# Mutations in a minibinder directed at a baseplate wedge subunit

The starting design is a helical minibinder of 69 residues, modelled against a baseplate wedge subunit from Caudoviricetes, the tailed phages.

Target sequence: MIFTSFLPIEYAGHPTADIFHNFKMYVDQASKDLILRDYMIEGSDRPELVSWKLYNDSQYYWVLLMLNAIYDPYHGWIKSQEAVHQSSEYRYKETGGVYHTAYHINDRGKRYYNLYEDDRFPGHWYDKSDHAKEFLQYKGTLVPVSIIEDELNKNEQKRIIKIIAPGDINSFISSLRRIIGSIK

Starting binder: SGKDLWYLFAALDRPNYMFPYGDYESDEEFEDELDDYEDDAIEEFDKEGISDEAKQKLKEFAEFLKENR

Co-folded model of the target and the binder:
């Protein structure tokens, strides 16, 4: 979902991106008259298991990927919290680890980056490069969000996906086969 | 063709999903398993009359996976 806004850029260097994109267009065409449903992935169920739970058949995992524009499932599909922790610890091991502050947030959820608080005047926040404290960036309470908290929050955004309703899957597959079969 | 697209997608989808992040003991083991998968897919392409263009794209994808493991 949020990942889809960046997927074309990250996937642009992939030699087969046009194939996945073209296939996705026909998947969307086949599903256009169907009411897609929201599905909350349980735990860290893999696409095959979700397909099994929905359709009694693991082979429809690719439908879930295509409907949600997940062309790189390793990065686009929800992971366990343990997997997020492990990958984050590896990724940030040389920069002081995952408990460093990624940003601060205010009471309305707006993010502020690269700030420090003046210890003499609590609630006065300056850019870390502003050693002379000349340019106040924020006045008020900001709450730190660690790198690991941010990574876990981003992972949780992948939990709800669009699905073809179980009762519609066979007609969807038939429509898709018909649409693709008509391509010269 | 539509048949080419269907078979090519099916052949690309699984290694795109499974192989880059599989549990392989060595680069040689990874490449051997990917080569076996590619060979099986090419055999199926030949059986179904899938174009040489589609076969070439599958080979390009397999090489991409080896280079970016």
């Amino acid at each position: 979902m949020i990942f889809t806004s960046f997927l074309p850029i990250e996937y642009a260097g992939h030699p087969t991106a046009d194939i996945f994109h073209n296939f996705k267009m026909y998947v969307d065409q086949a599903s256009k008259d169907l009411i897609l449903r929201d599905y909350m992935i349980e735990g860290s169920d893999r696409p095959e298991l979700v397909s099994w739970k929905l359709y009694n058949d693991s082979q429809y995992y690719w439908v879930l990927l295509m409907l949600n524009a997940i062309y790189d499932p390793y990065h686009g599909w929800i992971k366990s919290q343990e997997a997020v922790h492990q990958s984050s610890e590896y990724r940030y091991k040389e920069t002081g680890g995952v408990y460093h502050t990624a940003y601060h947030i205010n009471d309305r959820g707006k993010r502020y980056y690269n700030l420090y608080e003046d210890d003499r005047f609590p609630g006065h926040w300056y850019d870390k490069s502003d050693h002379a404290k000349e340019f106040l960036q924020y006045k008020g309470t900001l709450v730190p969000v660690s790198i690991i908290e941010d990574e876990l929050n981003k992972n949780e955004q992948k939990r709800i996906i669009k699905i073809i309703a179980p009762g519609d899957i066979n007609s969807f597959i038939s429509s898709l086969r018909r649409i693709i079969g008509s391509i010269k | 063709s539509g048949k080419d697209l269907w078979y090519l997608f099916a052949a690309l989808d699984r290694p795109n999903y499974m192989f880059p992040y599989g549990d392989y003991e060595s680069d040689e083991e990874f490449e051997d398993e990917l080569d076996d998968y590619e060979d099986d897919a090419i055999e199926e392409f030949d059986k179904e009359g899938i174009s040489d263009e589609a076969k070439q794209k599958l080979k390009e994808f397999a090489e991409f996976l080896k280079e970016n493991r």

The binder's first helix lays Leu5, Trp6, Leu8, Phe9 and Leu12 across a hydrophobic target surface that includes Ile19, Phe20, Phe23 and Trp62. Farther along, binder Tyr17 reaches target Glu48 and Tyr61, while Phe61 and Phe64 of the third helix rest near target His14.

All structures and effects described here come from computational prediction, and none has been checked by experiment. Each mutant is built on and compared with the template, the best design so far. Mutations are always in the binder, and the contact partners named are the target's.

Mutant 1. Tyr17Met replaces a ring that packs against Pro47, Glu48, Tyr61 and Pro73 and hydrogen-bonds to Glu48, while Tyr21Phe alters a contact with Tyr74. The result is a large predicted loss. No reliable pose emerges; removing the Glu48 hydrogen bond may contribute.

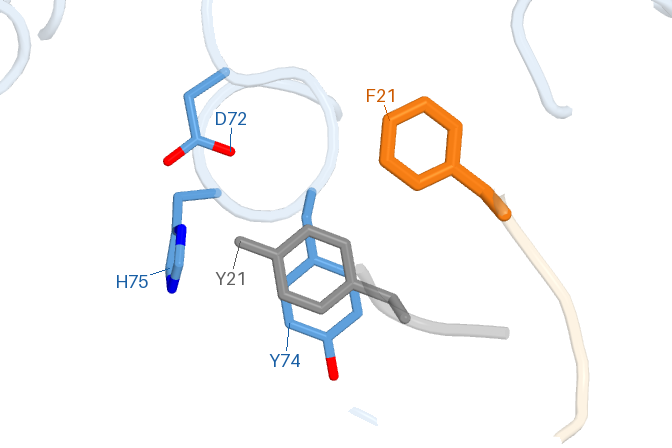
Tyr21Phe overlaid on the template pose near target Asp72, Tyr74 and His75, with the old side chain gray, the new one orange and target residues blue. Only one of the repeated predictions is pictured each time, with dashes for its possible hydrogen bonds; the text follows the consensus of the predictions, so the two can differ.

Mutant 2. Leu5Val, Phe9Met and Phe61Leu change residues that lie, respectively, against Phe23 and Tyr26; among Phe20, Phe23, Trp62 and Met66; and on His14 and Thr16. Together they are expected to hurt badly. The model cannot place the binder with confidence, perhaps because hydrophobic packing is disturbed in both contacting helices.

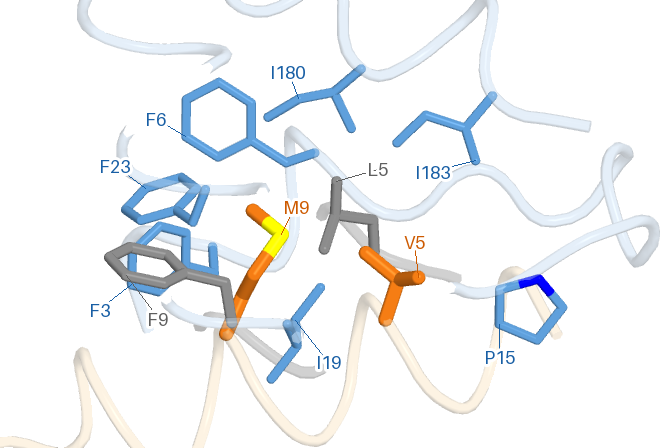
Phe9Met and Leu5Val with target Pro15, Ile19, Phe23 and Ile180.

Mutant 3. Trp6Gly removes an indole lying against Phe23, Leu176, Arg177 and Ile180, and Tyr17Val shortens the partner of Glu48. A large loss is predicted. The pose becomes uncertain, plausibly because small residues, neither favorable in a helix, cannot fill the space of these rings.

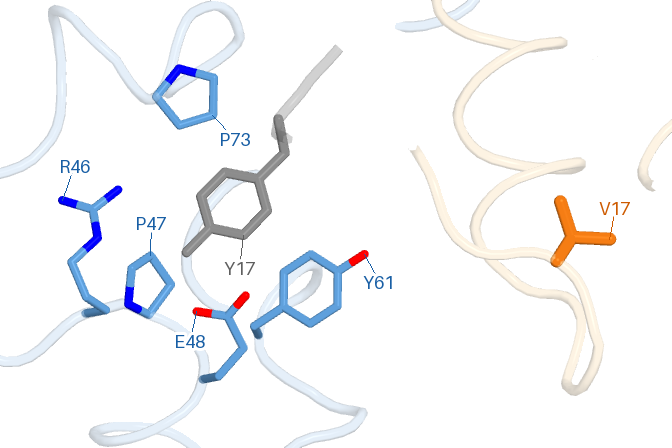
Tyr17Val overlaid on the template pose beside target Pro47, Glu48, Tyr61 and Pro73.

Mutant 4. Asp13Ser, Arg14Lys and Pro15Leu alter neighboring residues: the aspartate hydrogen-bonds to Tyr61, the arginine grazes it, and the proline has no stable partner. This mutant gives a predicted gain and becomes the template. Ser13 and Lys14 make only glancing contacts, and Leu15 none that persists. Binder Phe64 gains Tyr11, but binder Tyr21 leaves Tyr74 and binder Lys57 loses its salt bridge to Asp18. These contacts do not explain the gain; replacing proline may steady the helix.

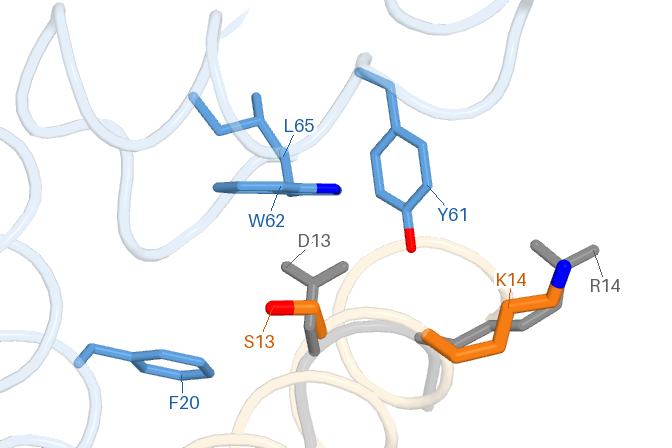
Asp13Ser and Arg14Lys near target Phe20, Tyr61, Trp62 and Leu65.

Mutant 5. Pro20Arg replaces a residue with no lasting contact, and Glu60Asp shortens one that brushes His14. The pair is expected to hurt severely. No dependable pose results, which the sparse original contacts leave unexplained.

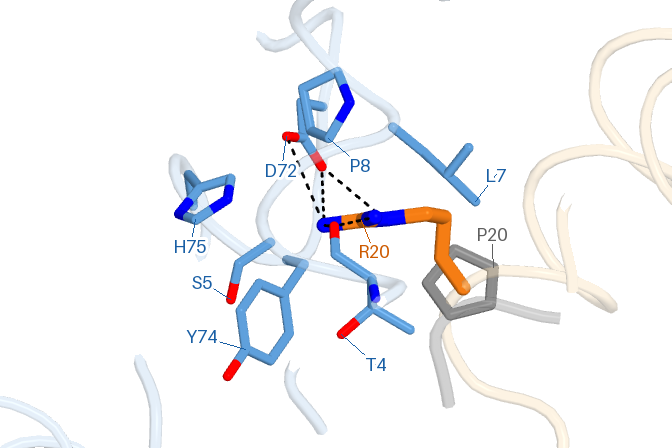
Pro20Arg with target Pro8, Asp72, Tyr74 and His75.

Mutant 6. Trp6Asp changes the ring on Phe23 and Ile180, Leu12Trp enlarges a residue against Thr16, Ile19 and Phe20, and Asn68Lys alters a contact with Phe6. The predicted loss is large, and the binder's placement is unresolved. A charge on a hydrophobic surface and crowding at position 12 are both plausible causes.

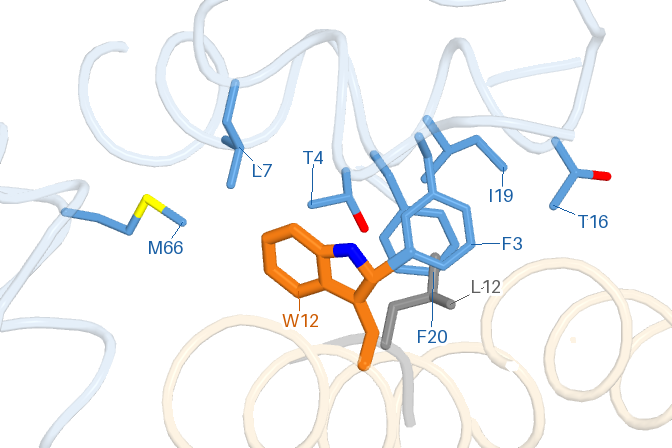
Leu12Trp among target Thr16, Ile19, Phe20 and Met66.

Mutant 7. Leu5Met and Phe9Val change the leucine on Phe23 and Tyr26 and the ring that reaches Trp62 and Met66. They bring a large predicted loss. Met5 keeps its partners and adds Ile183, but Val9 retains only Phe20 and Phe23. Valine is probably too short for this pocket, and a new salt bridge from binder Lys14 to Glu48 does not compensate.

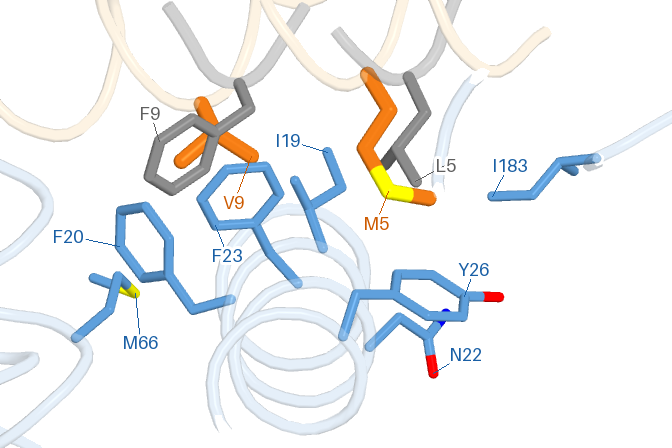
Phe9Val and Leu5Met with target Phe20, Phe23, Tyr26, Met66 and Ile183.

Mutant 8. Ser13Glu lengthens a residue that skims Phe20, Tyr61 and Trp62, and Pro20Tyr replaces the proline lacking a stable partner. The combination is expected to help and is carried forward. Glu13 packs against Tyr61 and Trp62, while Tyr20 lies along Asp72, Pro73 and Tyr74 and hydrogen-bonds to Asp72. Binder Phe19 also gains Ile9, and binder Tyr21 gains Pro47. A ring with a polar tip seems to suit this loop, although the glutamate may share the credit.

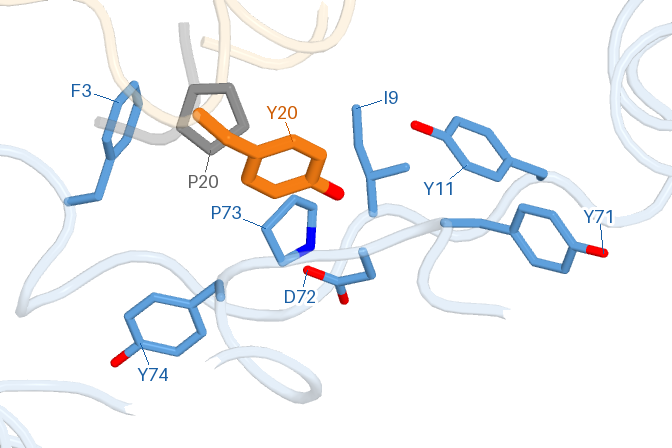
Pro20Tyr beside target Asp72, Pro73 and Tyr74.

Mutant 9. Ala10Leu enlarges a residue without a steady contact, and Asn16Gln extends an amide that hydrogen-bonds to Tyr11 and the Tyr71 backbone. A predicted gain makes this the new template. Leu10 reaches Trp62, as does binder Trp6, and Gln16 keeps its hydrogen bonds while packing against Phe20 and Pro73. The longer side chains probably fill space without sacrificing polar pairing.

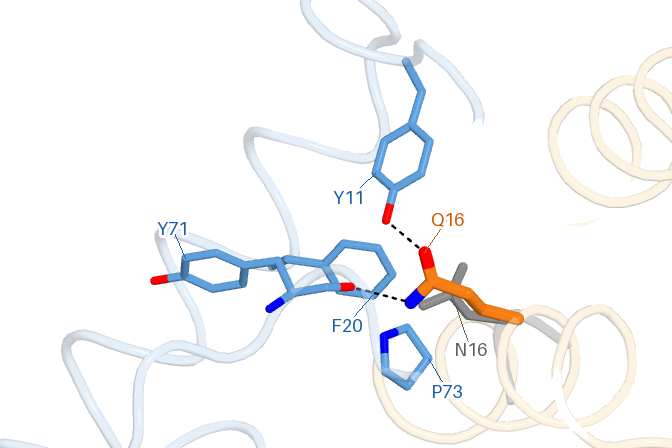
Asn16Gln among target Tyr11, Phe20, Tyr71 and Pro73.

Mutant 10. Leu5Tyr and Phe9Trp enlarge residues that share Phe23, and Tyr17Asp replaces the ring hydrogen-bonded to the side chain and backbone of Glu48. These changes are expected to hurt greatly. No trustworthy pose is found; the larger rings may crowd the surface, and aspartate may repel Glu48.

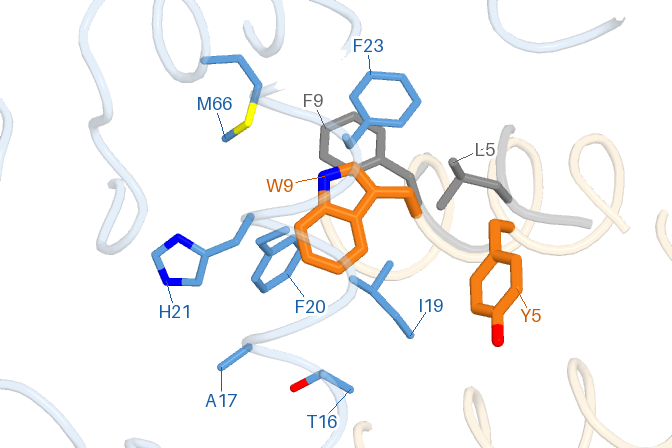
Phe9Trp and Leu5Tyr overlaid on the template pose near target Ile19, Phe20, Phe23 and Met66.

Mutant 11. Gly2Glu adds a side chain where the backbone hydrogen-bonds to Ile183, and Tyr17Phe removes the hydroxyl near Glu48. A large predicted loss follows. Glu2 packs on Ile180 without the backbone bond, and Phe17 still touches Glu48 and Tyr61 but loses its hydrogen bonding and Pro47. The ring alone may be insufficient, though either mutation could be responsible.

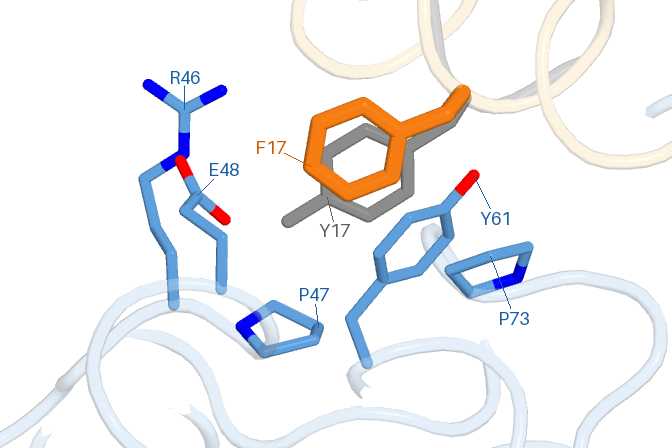
Tyr17Phe with target Pro47, Glu48, Tyr61 and Pro73.

Mutant 12. Phe19Glu replaces a ring on Thr4 and Ile9, and Arg69Met changes the last residue, which just reaches Thr4. The mutant is expected to hurt. Glu19 contacts Phe6 instead, Met69 has no regular partner, and binder Gln16 and Tyr20 lose packing. The ring may help seat this end of the helix.

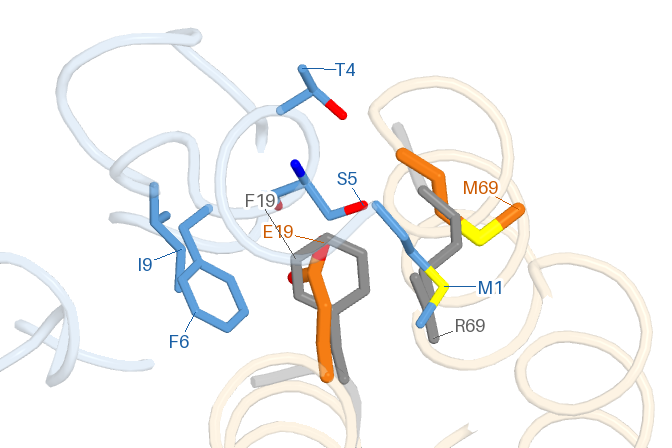
Phe19Glu and Arg69Met near target Thr4, Phe6 and Ile9.

Mutant 13. Leu8Glu and Leu65Gln put polar groups in place of leucines that pack on Ile19 and graze Ile9, respectively. The prediction is a loss. Glu8 stays on Ile19 and Gln65 meets Leu7, but binder Gln16 loses its bond to Tyr11 and binder Phe19 leaves Ile9. A carboxylate is probably a poor neighbor for isoleucine.

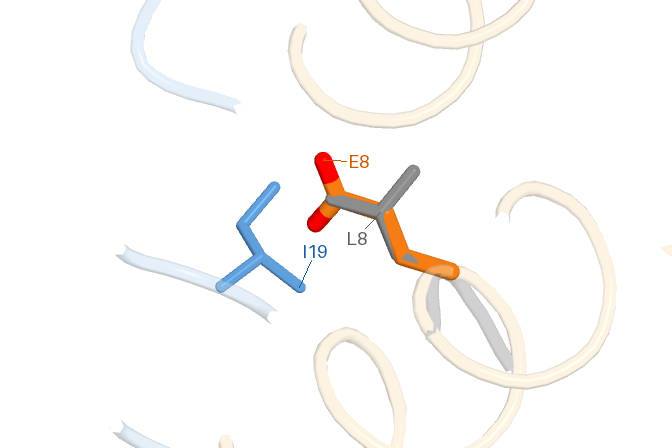
Leu8Glu against target Ile19.

Mutant 14. Ser1Phe and Asn68Ile alter residues in light contact, the first with Ile183 and Lys184, the second with Thr4 and Ile9. They are expected to hurt substantially. Phe1 packs against Ile2 and Ile183, while Ile68 only brushes Ile9. The hydrogen bonds from binder Gly2 to Ile183 and binder Gln16 to Tyr11 disappear, which may outweigh the added packing.

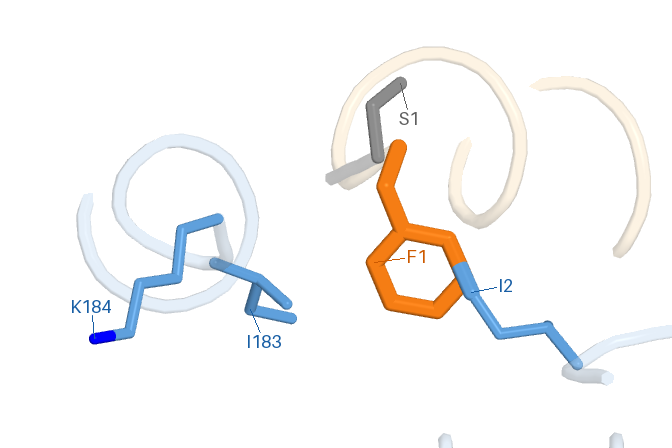
Ser1Phe with target Ile2, Ile183 and Lys184.

Mutant 15. Phe9Ile replaces the ring between Phe20, Phe23, Trp62 and Met66, and Asn68Tyr enlarges the residue near Thr4 and Ile9. The outcome is a large predicted loss. Tyr68 gains Phe3 and a hydrogen bond to the Leu7 backbone. Ile9, the new binder residue, adds Ile19 but misses Trp62 and Met66, while binder Leu5 and Trp6 leave Phe23. As with valine, a branched side chain appears unable to span the pocket.

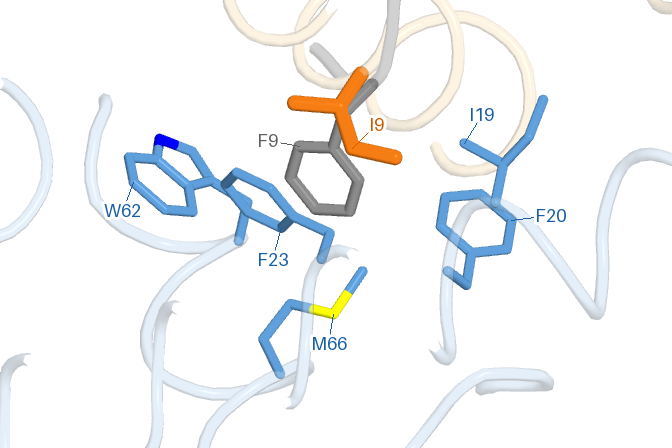
Phe9Ile among target Ile19, Phe20, Phe23, Trp62 and Met66.

Mutant 16. Gln16Ile removes the amide bonded to Tyr11 and Tyr71, and Tyr21Phe changes a residue that now packs on Arg46, Pro47, Pro73 and Tyr74 and hydrogen-bonds to the Pro73 backbone. A loss is predicted. Ile16 keeps only its packing, and Phe21 loses the Pro73 bond and trades Tyr74 for Trp77. Hydrophobic contact alone seems not to replace the polar interactions.

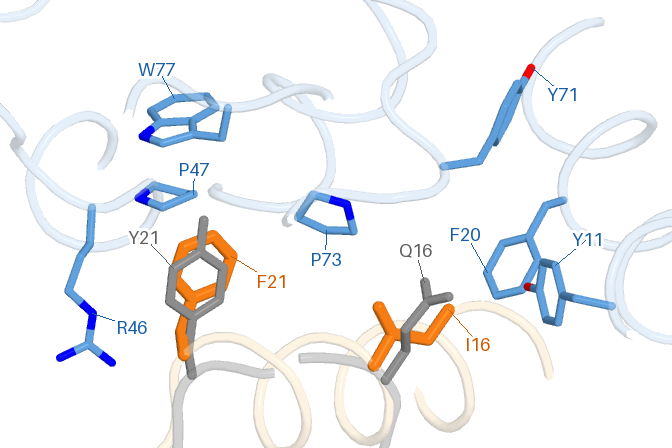
Tyr21Phe and Gln16Ile with target Tyr11, Tyr71, Pro73 and Trp77.

Mutant 17. Glu13Asn, Tyr17Leu and Tyr21Phe change residues that contact Tyr61, Glu48 and Pro73, respectively. The set is expected to hurt heavily. Asn13 touches its surroundings only lightly, Leu17 keeps just Tyr61, and Phe21 again lacks the Pro73 bond. Losing the Glu48 interaction is a likely contributor, since every replacement of binder Tyr17 accompanies a large predicted loss.

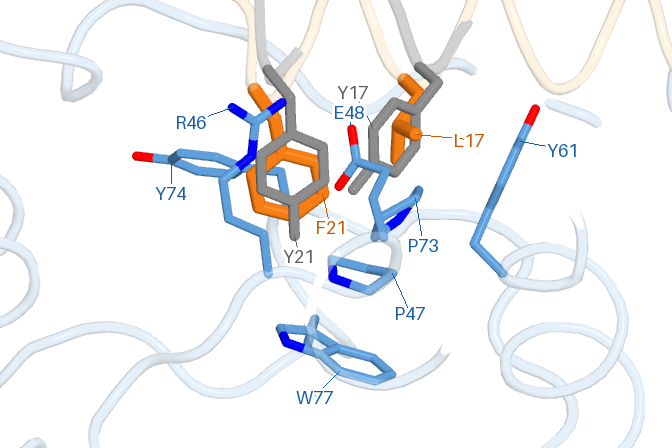
Tyr21Phe and Tyr17Leu near target Pro47, Glu48, Tyr61 and Pro73.

The best design overall is mutant 9, which has a confidently modelled interface and a large predicted gain over the start. It carries Ala10Leu, Asp13Glu, Arg14Lys, Pro15Leu, Asn16Gln and Pro20Tyr.

Final binder: SGKDLWYLFLALEKLQYMFYYGDYESDEEFEDELDDYEDDAIEEFDKEGISDEAKQKLKEFAEFLKENR

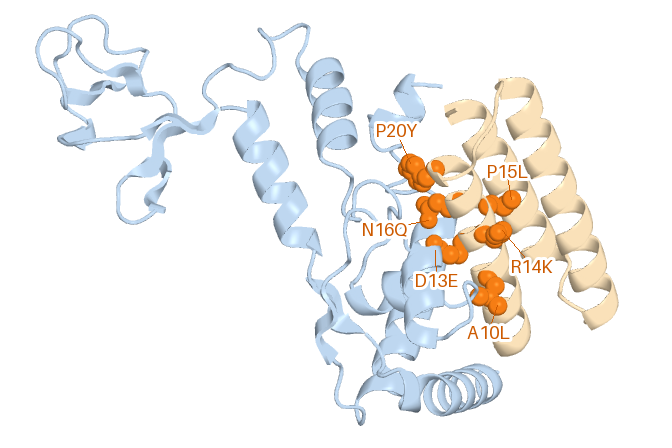
The final complex, with the target pale blue, the binder pale orange and side chains that differ from the start as orange spheres.

Because no mutation is tested alone, preferences at single positions remain inferences. On the target's hydrophobic surface, the predictions favor binder Phe9 reaching from Phe20 and Phe23 to Trp62 and Met66, flanked by Trp6 and leucines at 5, 8, 10 and 12. Toward the target's loops they favor side chains that both pack and hydrogen-bond: binder Gln16 at Tyr11 and Tyr71, Tyr17 at Glu48, Tyr20 along Asp72 to Tyr74, and Tyr21 at Pro73. They also favor keeping binder Gly2 bonded to Ile183, and binder Phe19 and Phe61 against Ile9 and His14, respectively. They disfavor resizing Phe9, placing acidic residues on hydrophobic patches, stripping polar groups from positions 16, 17 and 21, and adding bulk at the binder's ends.